User: The target is the molecular chaperone DnaJ from an unclassified Thalassotalea: MNKYRLVLVTFSLFTALSANAKTSIGYDSVESALTALKSKQGAQFSQQGGWTIVAEQEDGDYVLWSFTPTEHDAHPAAVKRKIVEKDKQIHIEMTALCQASKSQCDALIEEFKLLNDKIRQSMSQQ

The starting nanobody is: QVQLQESGGGLVQPGGSLRLSCAASGTALLKYYAGWYRQAPGKERELVASINYRGSTNYAESVEGRFTISRDNVKNTLYLQMNSLKPEDTAMYYCRDVLTQSWGQGTQVTVSS

Folding the sequences together gives this model.
């Protein structure tokens, strides 16, 4: 029962409520998300500092998945970022499933918020 | 399988020019926020130039007016044109994709007579 900590973090105007056993990332678990992506046409995989990174598209928008390495304090966790481009601006819609302690999961989410903010803040520079 | 691959480094005399390239493959995508960093022996890695989603650029004071960052989003490639090179520009130069927190392996630039 307490094996998973669902962490819903969104920077978008819109959140969708899942009506079945699916989480905010659209899968029951981090493992099931990764398994599904491995079979998905057009999904591209890479390793970055031990993280598994998956790039795909949804409705023409770039989607980036980040899966924690085993040694990460928040492991297992999956962070999904959908990049929505409009009017020479980008909006990053972020959702996550994190199966560690609340404090470890909160730290993970803050890390990605800061990363997303760095990208957003770059567009304020001259 | 994922790489930012730098090229174009080498040995050049003071006052010379080099053009660095960084090709992205796999999950790396340079169109959002990308940059060039450099690291000289015994020093911390420092930002040289960056380019954001809109194409706006930022430069370290030490290279402003001599270096130009550019990007080709069709080829998923980042460039650094380096003119009027000085011995103090000698370093390993790294490409970075901020979105994926990706680094290349680097390309060495050596400015020496």
């Amino acid at each position: 029962m307490n094996k998973y900590r669902l962490v819903l973090v969104t920077f978008s105007l819109f959140t969708a409520l899942s009506a079945n056993a699916k989480t905010s990332i659209g899968y029951d678990s981090v493992e099931s998300a990764l398994t599904a992506l491995k079979s998905k046409q057009g999904a591209q995989f890479s390793q970055q500092g031990g993280w598994t990174i998956v790039a795909e598209q949804e409705d023409g928008d770039y989607v980036l998945w980040s899966f924690t390495p085993t040694e990460h304090d928040a492991h297992p966790a999956a962070v999904k970022r959908k990049i929505v481009e409009k009017d020479k601006q980008i909006h990053i819609e972020m959702t996550a499933l994190c199966q560690a302690s609340k404090s470890q999961c909160d730290a993970l989410i803050e890390e990605f918020k800061l990363l997303n903010d760095k990208i957003r803040q770059s567009m304020s520079q001259q | 399988q994922v790489q930012l691959q730098e090229s174009g480094g080498g040995l050049v005399q003071p006052g010379g020019s080099l053009r660095l390239s960084c090709a992205a493959s796999g999950t790396a995508l340079l169109k959002y926020y990308a940059g060039w960093y450099r690291q000289a022996p015994g020093k911390e890695r420092e930002l040289v130039a960056s380019i954001n989603y809109r194409g706006s650029t930022n430069y370290a004071e030490s290279v402003e007016g001599r270096f130009t960052i550019s990007r080709d989003n069709v080829k998923n490639t980042l460039y650094l044109q380096m003119n009027s090179l000085k011995p103090e520009d000698t370093a390993m130069y790294y490409c970075r994709d901020v979105l994926t927190q990706s680094w290349g392996q680097g390309t060495q630039v050596t400015v020496s007579s």

Where do they meet?

Model: The structures and outcomes I describe are computed predictions, plausible but not checked by measurement. Numbering runs sequentially along each chain, without an antibody scheme.

The site combines target strands, carrying S46, Y62, I83, E85 and I90, with a helical face from L115 to M123. The binder's CDR1 lies mostly on the strands, where K31 and Y32 engage target E85, while Y33 rests on the helix. In CDR2, Y53 also reaches E85, and N52 and R54 hydrogen-bond to target backbone. CDR3 places L99 between strands and helix. This design is our first reference.

User: What does Y33R/S102D do?

Model: It is predicted to impair binding severely. Binder Y33 lies against target K118, I119 and S122, while S102 in CDR3 grazes target Q48. Arginine replaces an aromatic ring with positive charge near K118, which may be unfavorable, but no reliable pose emerges and neither mutation can be singled out.

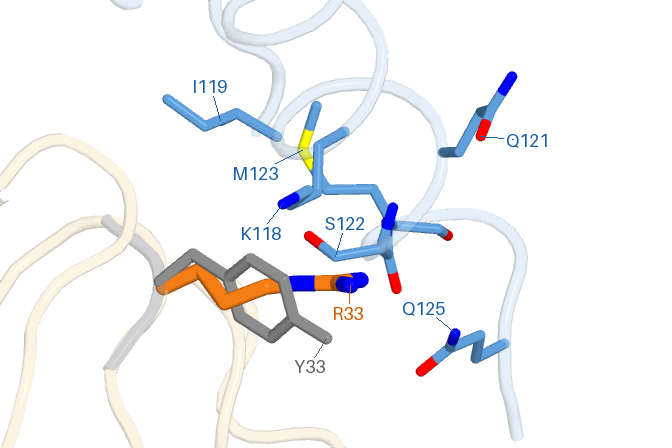
Y33R is overlaid on the reference pose near target K118, I119 and S122, with the old side chain gray, the new one orange and target residues blue. Dashes in these pictures mark polar contacts in a single prediction; the text goes by what most predictions agree on, which may be fewer bonds.

User: And L29P?

Model: This mutation is predicted to be advantageous, and the design becomes the reference. Proline rests on target Y62 as leucine does, but the backbone hydrogen bond to Y62 passes from binder T27 to G26. Binder Q3 and S56 also gain contact with target Q48 and Q126, respectively. Proline's restricted backbone may favor a better-fitting CDR1 shape.

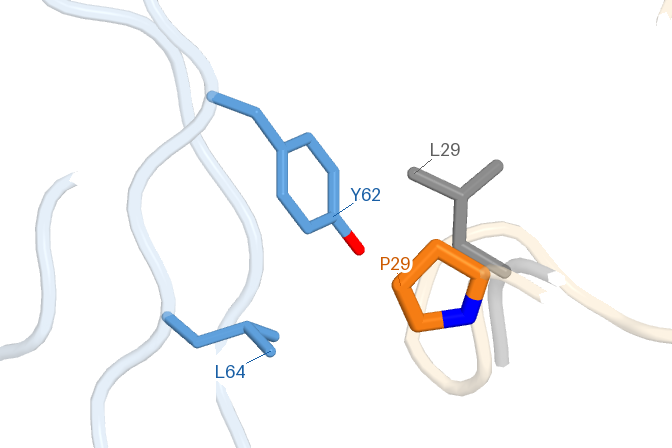
L29P is shown beside target Y62 and L64.

User: What about N52E/S56I in CDR2?

Model: The pair is predicted to be highly damaging. Binder N52 hydrogen-bonds to the backbone of target S122, and binder S56 to target Q126, whereas neither replacement holds a lasting contact. Small hydrogen-bond donors may suit the end of the helix better than a carboxylate or a branched hydrocarbon.

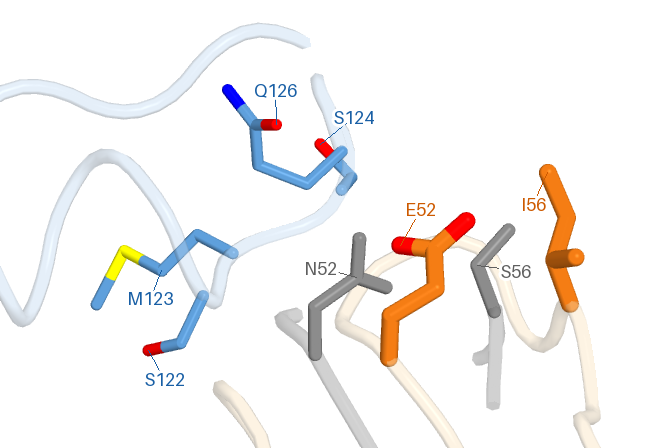
N52E/S56I appears with target S122, M123 and Q126.

User: How does K31N/Y33W fare?

Model: It is predicted to impair binding greatly, and the nanobody adopts a different pose. Binder position 31 trades its salt bridge with target E85 for a hydrogen bond to target Y62. Tryptophan meets target M123 and Q126 instead of tyrosine's patch around I119. Lost charge, added bulk or both could be responsible.

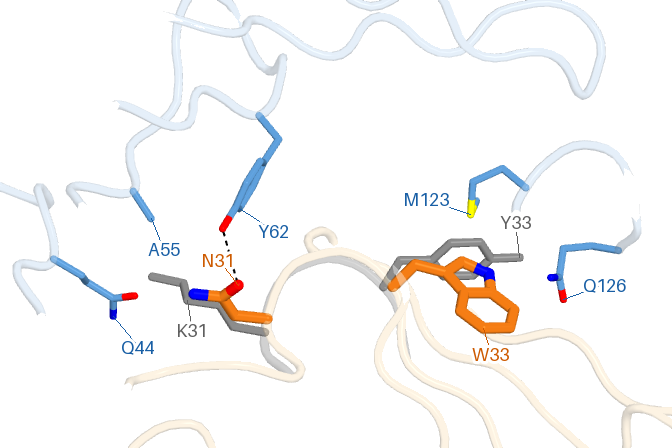
K31N/Y33W is shown near target Y62, M123 and Q126, with the old binder overlaid on the new pose.

User: What happens with P29Y?

Model: Tyrosine here is predicted to be very damaging. It still contacts target Y62, but the backbone hydrogen bond to that residue returns from binder G26 to T27, and binder Q3 loses target S46 and Q48. Leucine, proline and tyrosine all touch Y62, so proline's advantage probably lies in loop shape.

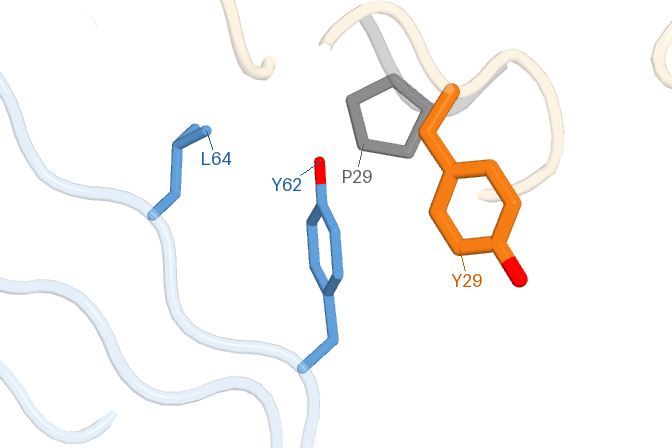
P29Y is drawn with target Y62 and L64.

User: And S102N?

Model: It is predicted to impair binding sharply. Both serine and asparagine hydrogen-bond to target Q48, so the local contact does not explain the result. Elsewhere, binder Y33 loses target I119 and binder N52 loses its bond to target S122, suggesting that the larger side chain disturbs how the nanobody sits.

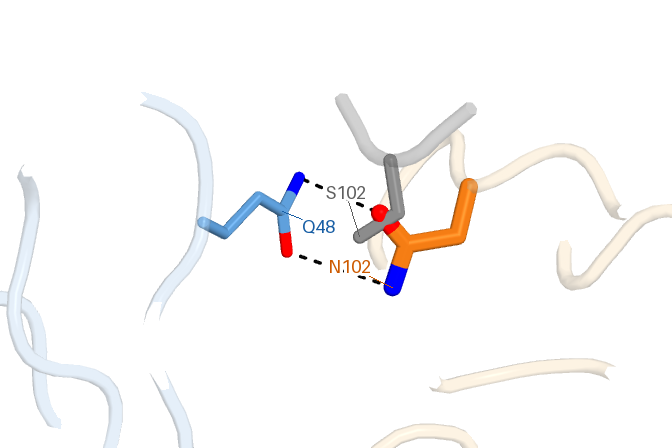
S102N sits beside target Q48.

User: What is the effect of Y32F?

Model: The mutation is predicted to be damaging. Phenylalanine keeps the ring against target I83 and I90 and adds target Y62, but lacks the hydroxyl that bonds to target E85. Tyrosine seems to suit this spot because it serves both a hydrophobic patch and the acid beside it.

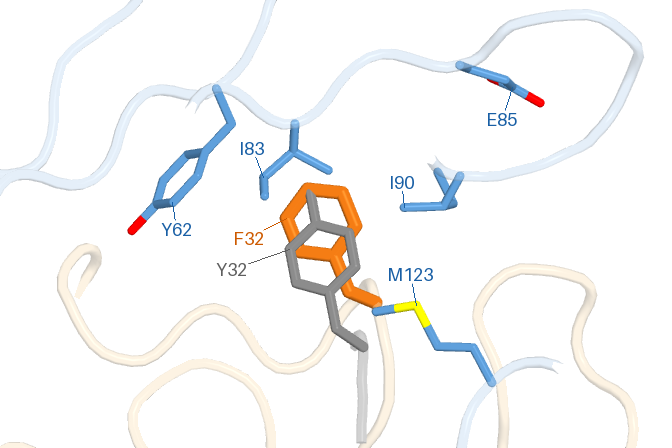
Y32F is shown among target Y62, I83, E85 and I90.

User: How about Y33D/T100L?

Model: Together they are predicted to impair binding, with a shift in pose. Aspartate gives up the ring's packing on target K118, I119 and S122. Binder position 100 loses its backbone hydrogen bond to target Q48 and its packing on target L64. Both new residues make only glancing contacts, so either could contribute.

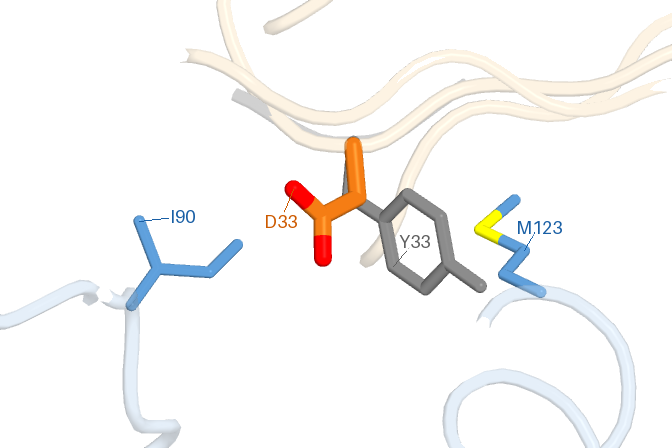
Y33D appears near target I90 and M123, with the old binder overlaid on the new pose.

User: What does R54D do?

Model: This charge reversal is predicted to be severely damaging. Binder R54 hydrogen-bonds to target Q89 and to the backbones of target K88 and M123, while aspartate makes no persistent contact. It is probably too short to span these residues, and its carboxylate cannot donate hydrogen bonds.

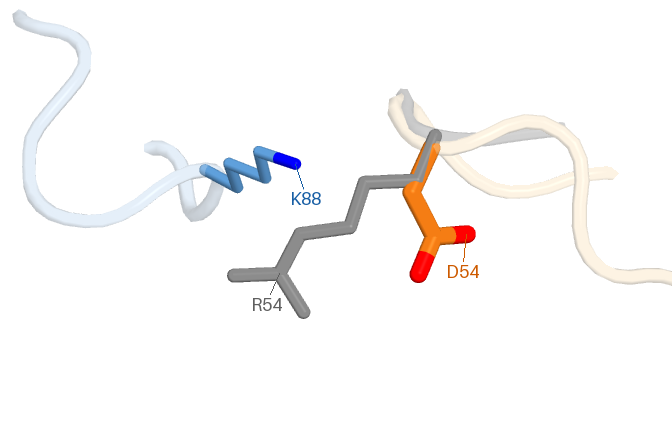
R54D is shown near target K88, with the old binder overlaid on the new pose.

User: And R54L/T100S?

Model: This design is predicted to improve binding and becomes the reference, retaining L29P. Leucine replaces arginine's hydrogen bonds with packing against target K88, M123 and Q126. Serine only brushes target L64 and lacks the backbone bond to target Q48, while binder V98 gains target I119. Nonpolar contact with methionine and the lysine's carbon chain plausibly helps, although the two mutations' effects cannot be separated.

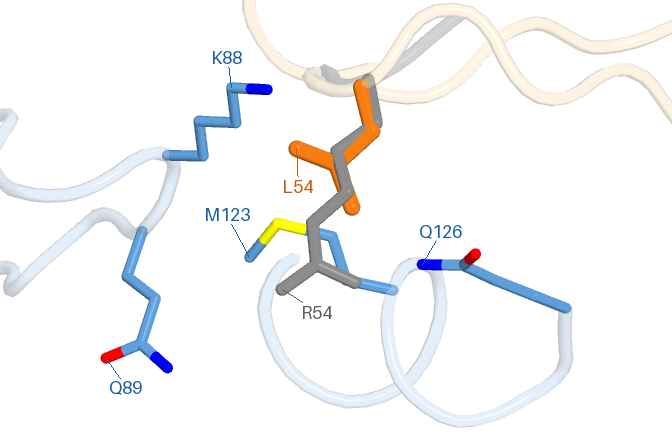
R54L is drawn with target K88, Q89, M123 and Q126.

User: What comes of T27N/Y33L?

Model: The combination is predicted to be damaging. Asparagine bonds to the backbone of target Q44 but gives up threonine's hydrogen bond to target S46 and its contacts with target F45 and I53. Leucine touches the same helix residues as tyrosine. The visible loss is mainly around binder position 27, though leucine may also cover the helix less well.

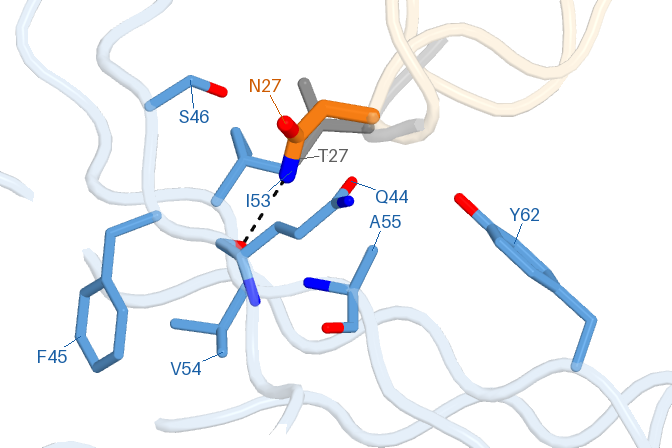
T27N appears among target Q44, F45, S46 and I53.

User: And Y33L/S100T?

Model: It is predicted to impair binding strongly. Threonine recovers its contacts with target Q48 and L64, but leucine leaves target K118 and I119 for M123 and Q126. Binder Y32 and N52 lose their hydrogen bonds too. Both designs containing Y33L fall behind, which hints at a preference for tyrosine without isolating it.

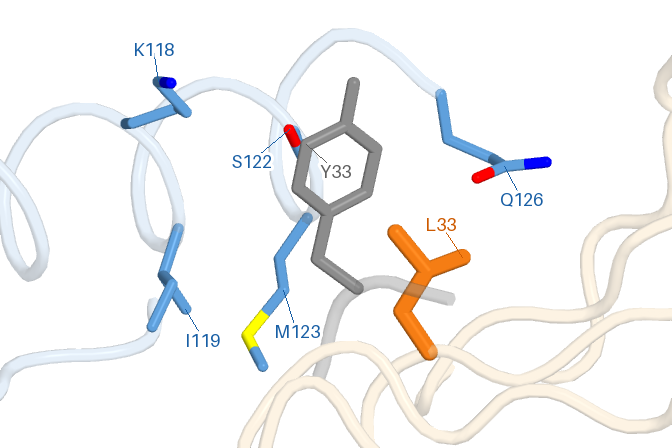
Y33L is shown with target K118, I119, S122, M123 and Q126.

User: How does Y53E/L54S compare?

Model: These mutations are predicted to be very damaging. Binder Y53 hydrogen-bonds to target E85 and lies against target K88, Q89, I90 and M123, with binder L54 packed alongside. Neither replacement keeps a stable contact, and the pose shifts. Lost nonpolar surface and repulsion between glutamate and E85 are both plausible causes.

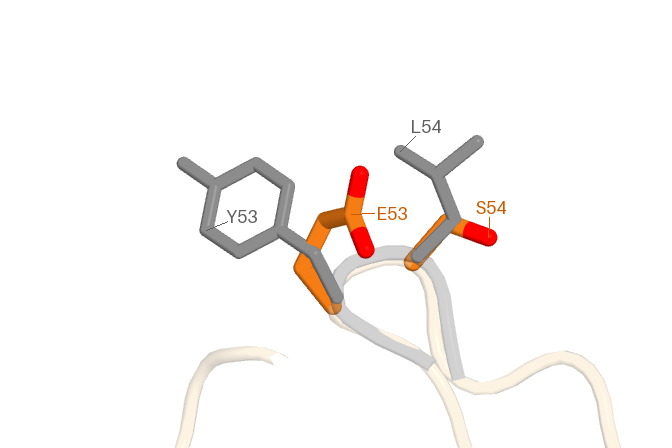
Y53E/L54S is shown with the old binder overlaid on the new pose and no target residue close enough to draw.

User: What about Y53R/S102Y?

Model: This pair is predicted to impair binding greatly. Arginine forms a salt bridge with target E85 but loses target K88 and Q89, and binder Y32 no longer engages E85. The new Y102 lies on target Q48 and I53 and bonds to target S46, while binder Q3 loses its own bond there. The new contacts seem to displace existing ones.

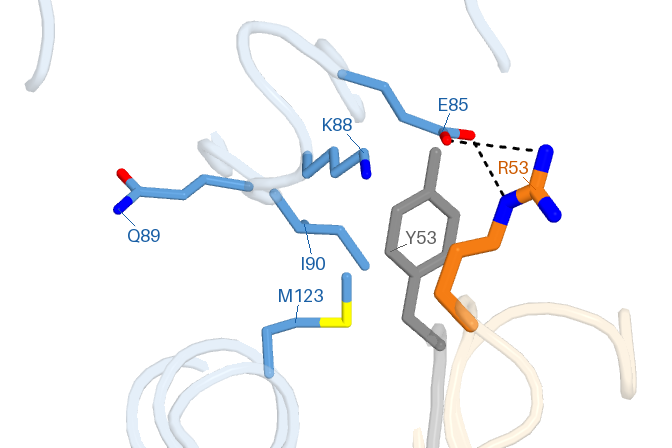
Y53R is drawn near target E85, K88, I90 and M123.

User: And Y53R alone?

Model: It is predicted to be damaging, though less so than the pair. The salt bridge to target E85 forms again, but apparently does not repay the loss of tyrosine's broader packing. The comparison suggests that S102Y adds its own penalty, at least alongside Y53R.

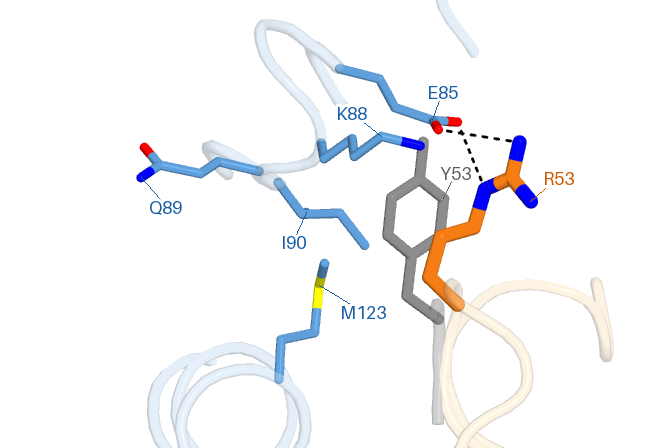
Y53R alone appears with target E85, K88, Q89, I90 and M123.

User: What does S100G/S102K do?

Model: It is predicted to be highly damaging. Glycine, like serine, makes little contact, while lysine settles on target Q48 and I53. Binder Q101 gains hydrogen bonds to target S66 and R81, but binder Q3 and G26 lose theirs to the strands. A longer side chain at 102 or a looser CDR3 backbone may unsettle that edge.

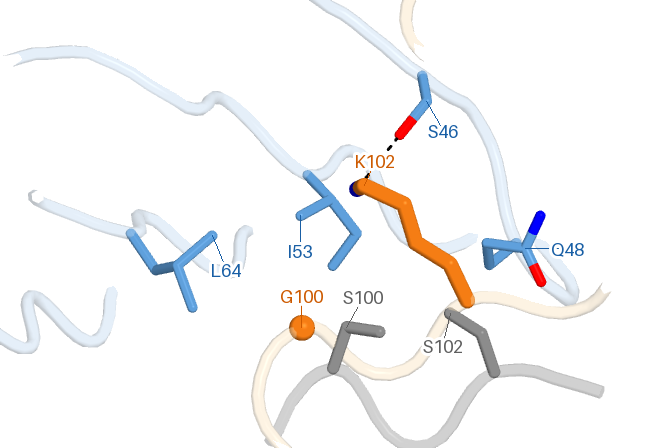
S100G/S102K is shown with target S46, Q48, I53 and L64.

User: How about A28G/Y32L?

Model: The design is predicted to impair binding severely. Binder A28 only skims target Y62, but binder Y32 contacts target I83, E85 and I90. Leucine lacks both ring and hydroxyl, and glycine may loosen CDR1. With no dependable pose, these explanations remain tentative.

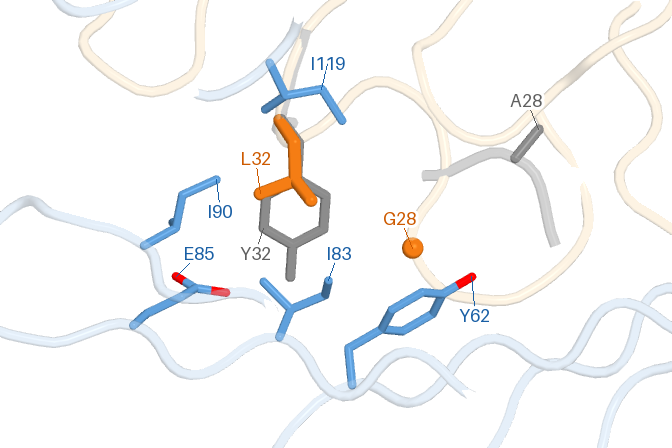
A28G/Y32L is overlaid on the reference pose near target Y62, I83, E85 and I90.

User: And K31H/N52I?

Model: This combination is predicted to be strongly damaging, and its pose is uncertain. Mostly neutral histidine is unlikely to replace lysine's salt bridge to target E85, and isoleucine's side chain cannot reproduce asparagine's bond to the backbone of target S122. Either loss could matter.

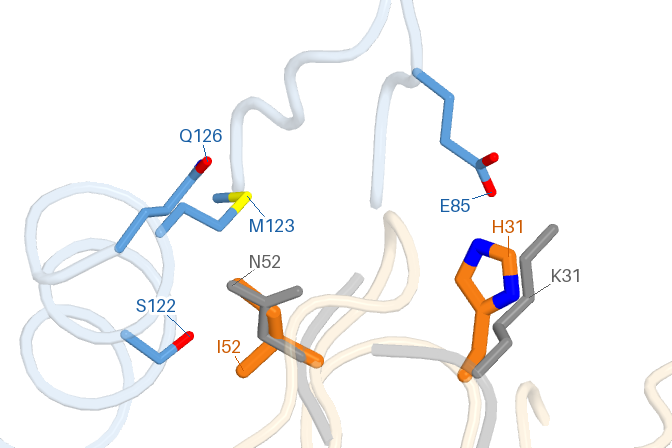
K31H/N52I is overlaid on the reference pose near target E85, S122 and M123.

User: Which design is best overall?

Model: L29P/R54L/T100S, which is predicted to improve binding greatly over the start and has a confidently modelled interface. Its sequence is: QVQLQESGGGLVQPGGSLRLSCAASGTAPLKYYAGWYRQAPGKERELVASINYLGSTNYAESVEGRFTISRDNVKNTLYLQMNSLKPEDTAMYYCRDVLSQSWGQGTQVTVSS

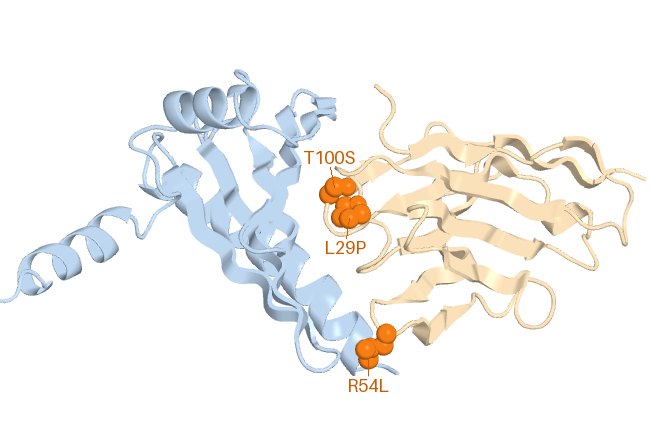
The whole complex shows the target in pale blue, the binder in pale orange and the L29P/R54L/T100S side chains as orange spheres.

User: What does this target want from a binder?

Model: The predictions favor surrounding target E85 with a lysine at binder position 31 and tyrosines at 32 and 53, whose rings also cover the hydrophobic surface around target I90. Along the target helix, they favor binder Y33 for packing, a small donor such as N52 for the backbone, and leucine at 54 against target M123. Binder L99 links strands and helix, though no mutation probes it. On the strands, proline at binder position 29 is favored, with G26 and T27 supplying hydrogen bonds, and the best design keeps small serines at 100 and 102.

The predictions disfavor tyrosine at binder position 29, removing the hydroxyl at 32, arginine at 53, aspartate at 54 and larger side chains at 102. Replacing binder K31, Y33 or N52 also looks unfavorable, although that evidence comes only from paired mutations.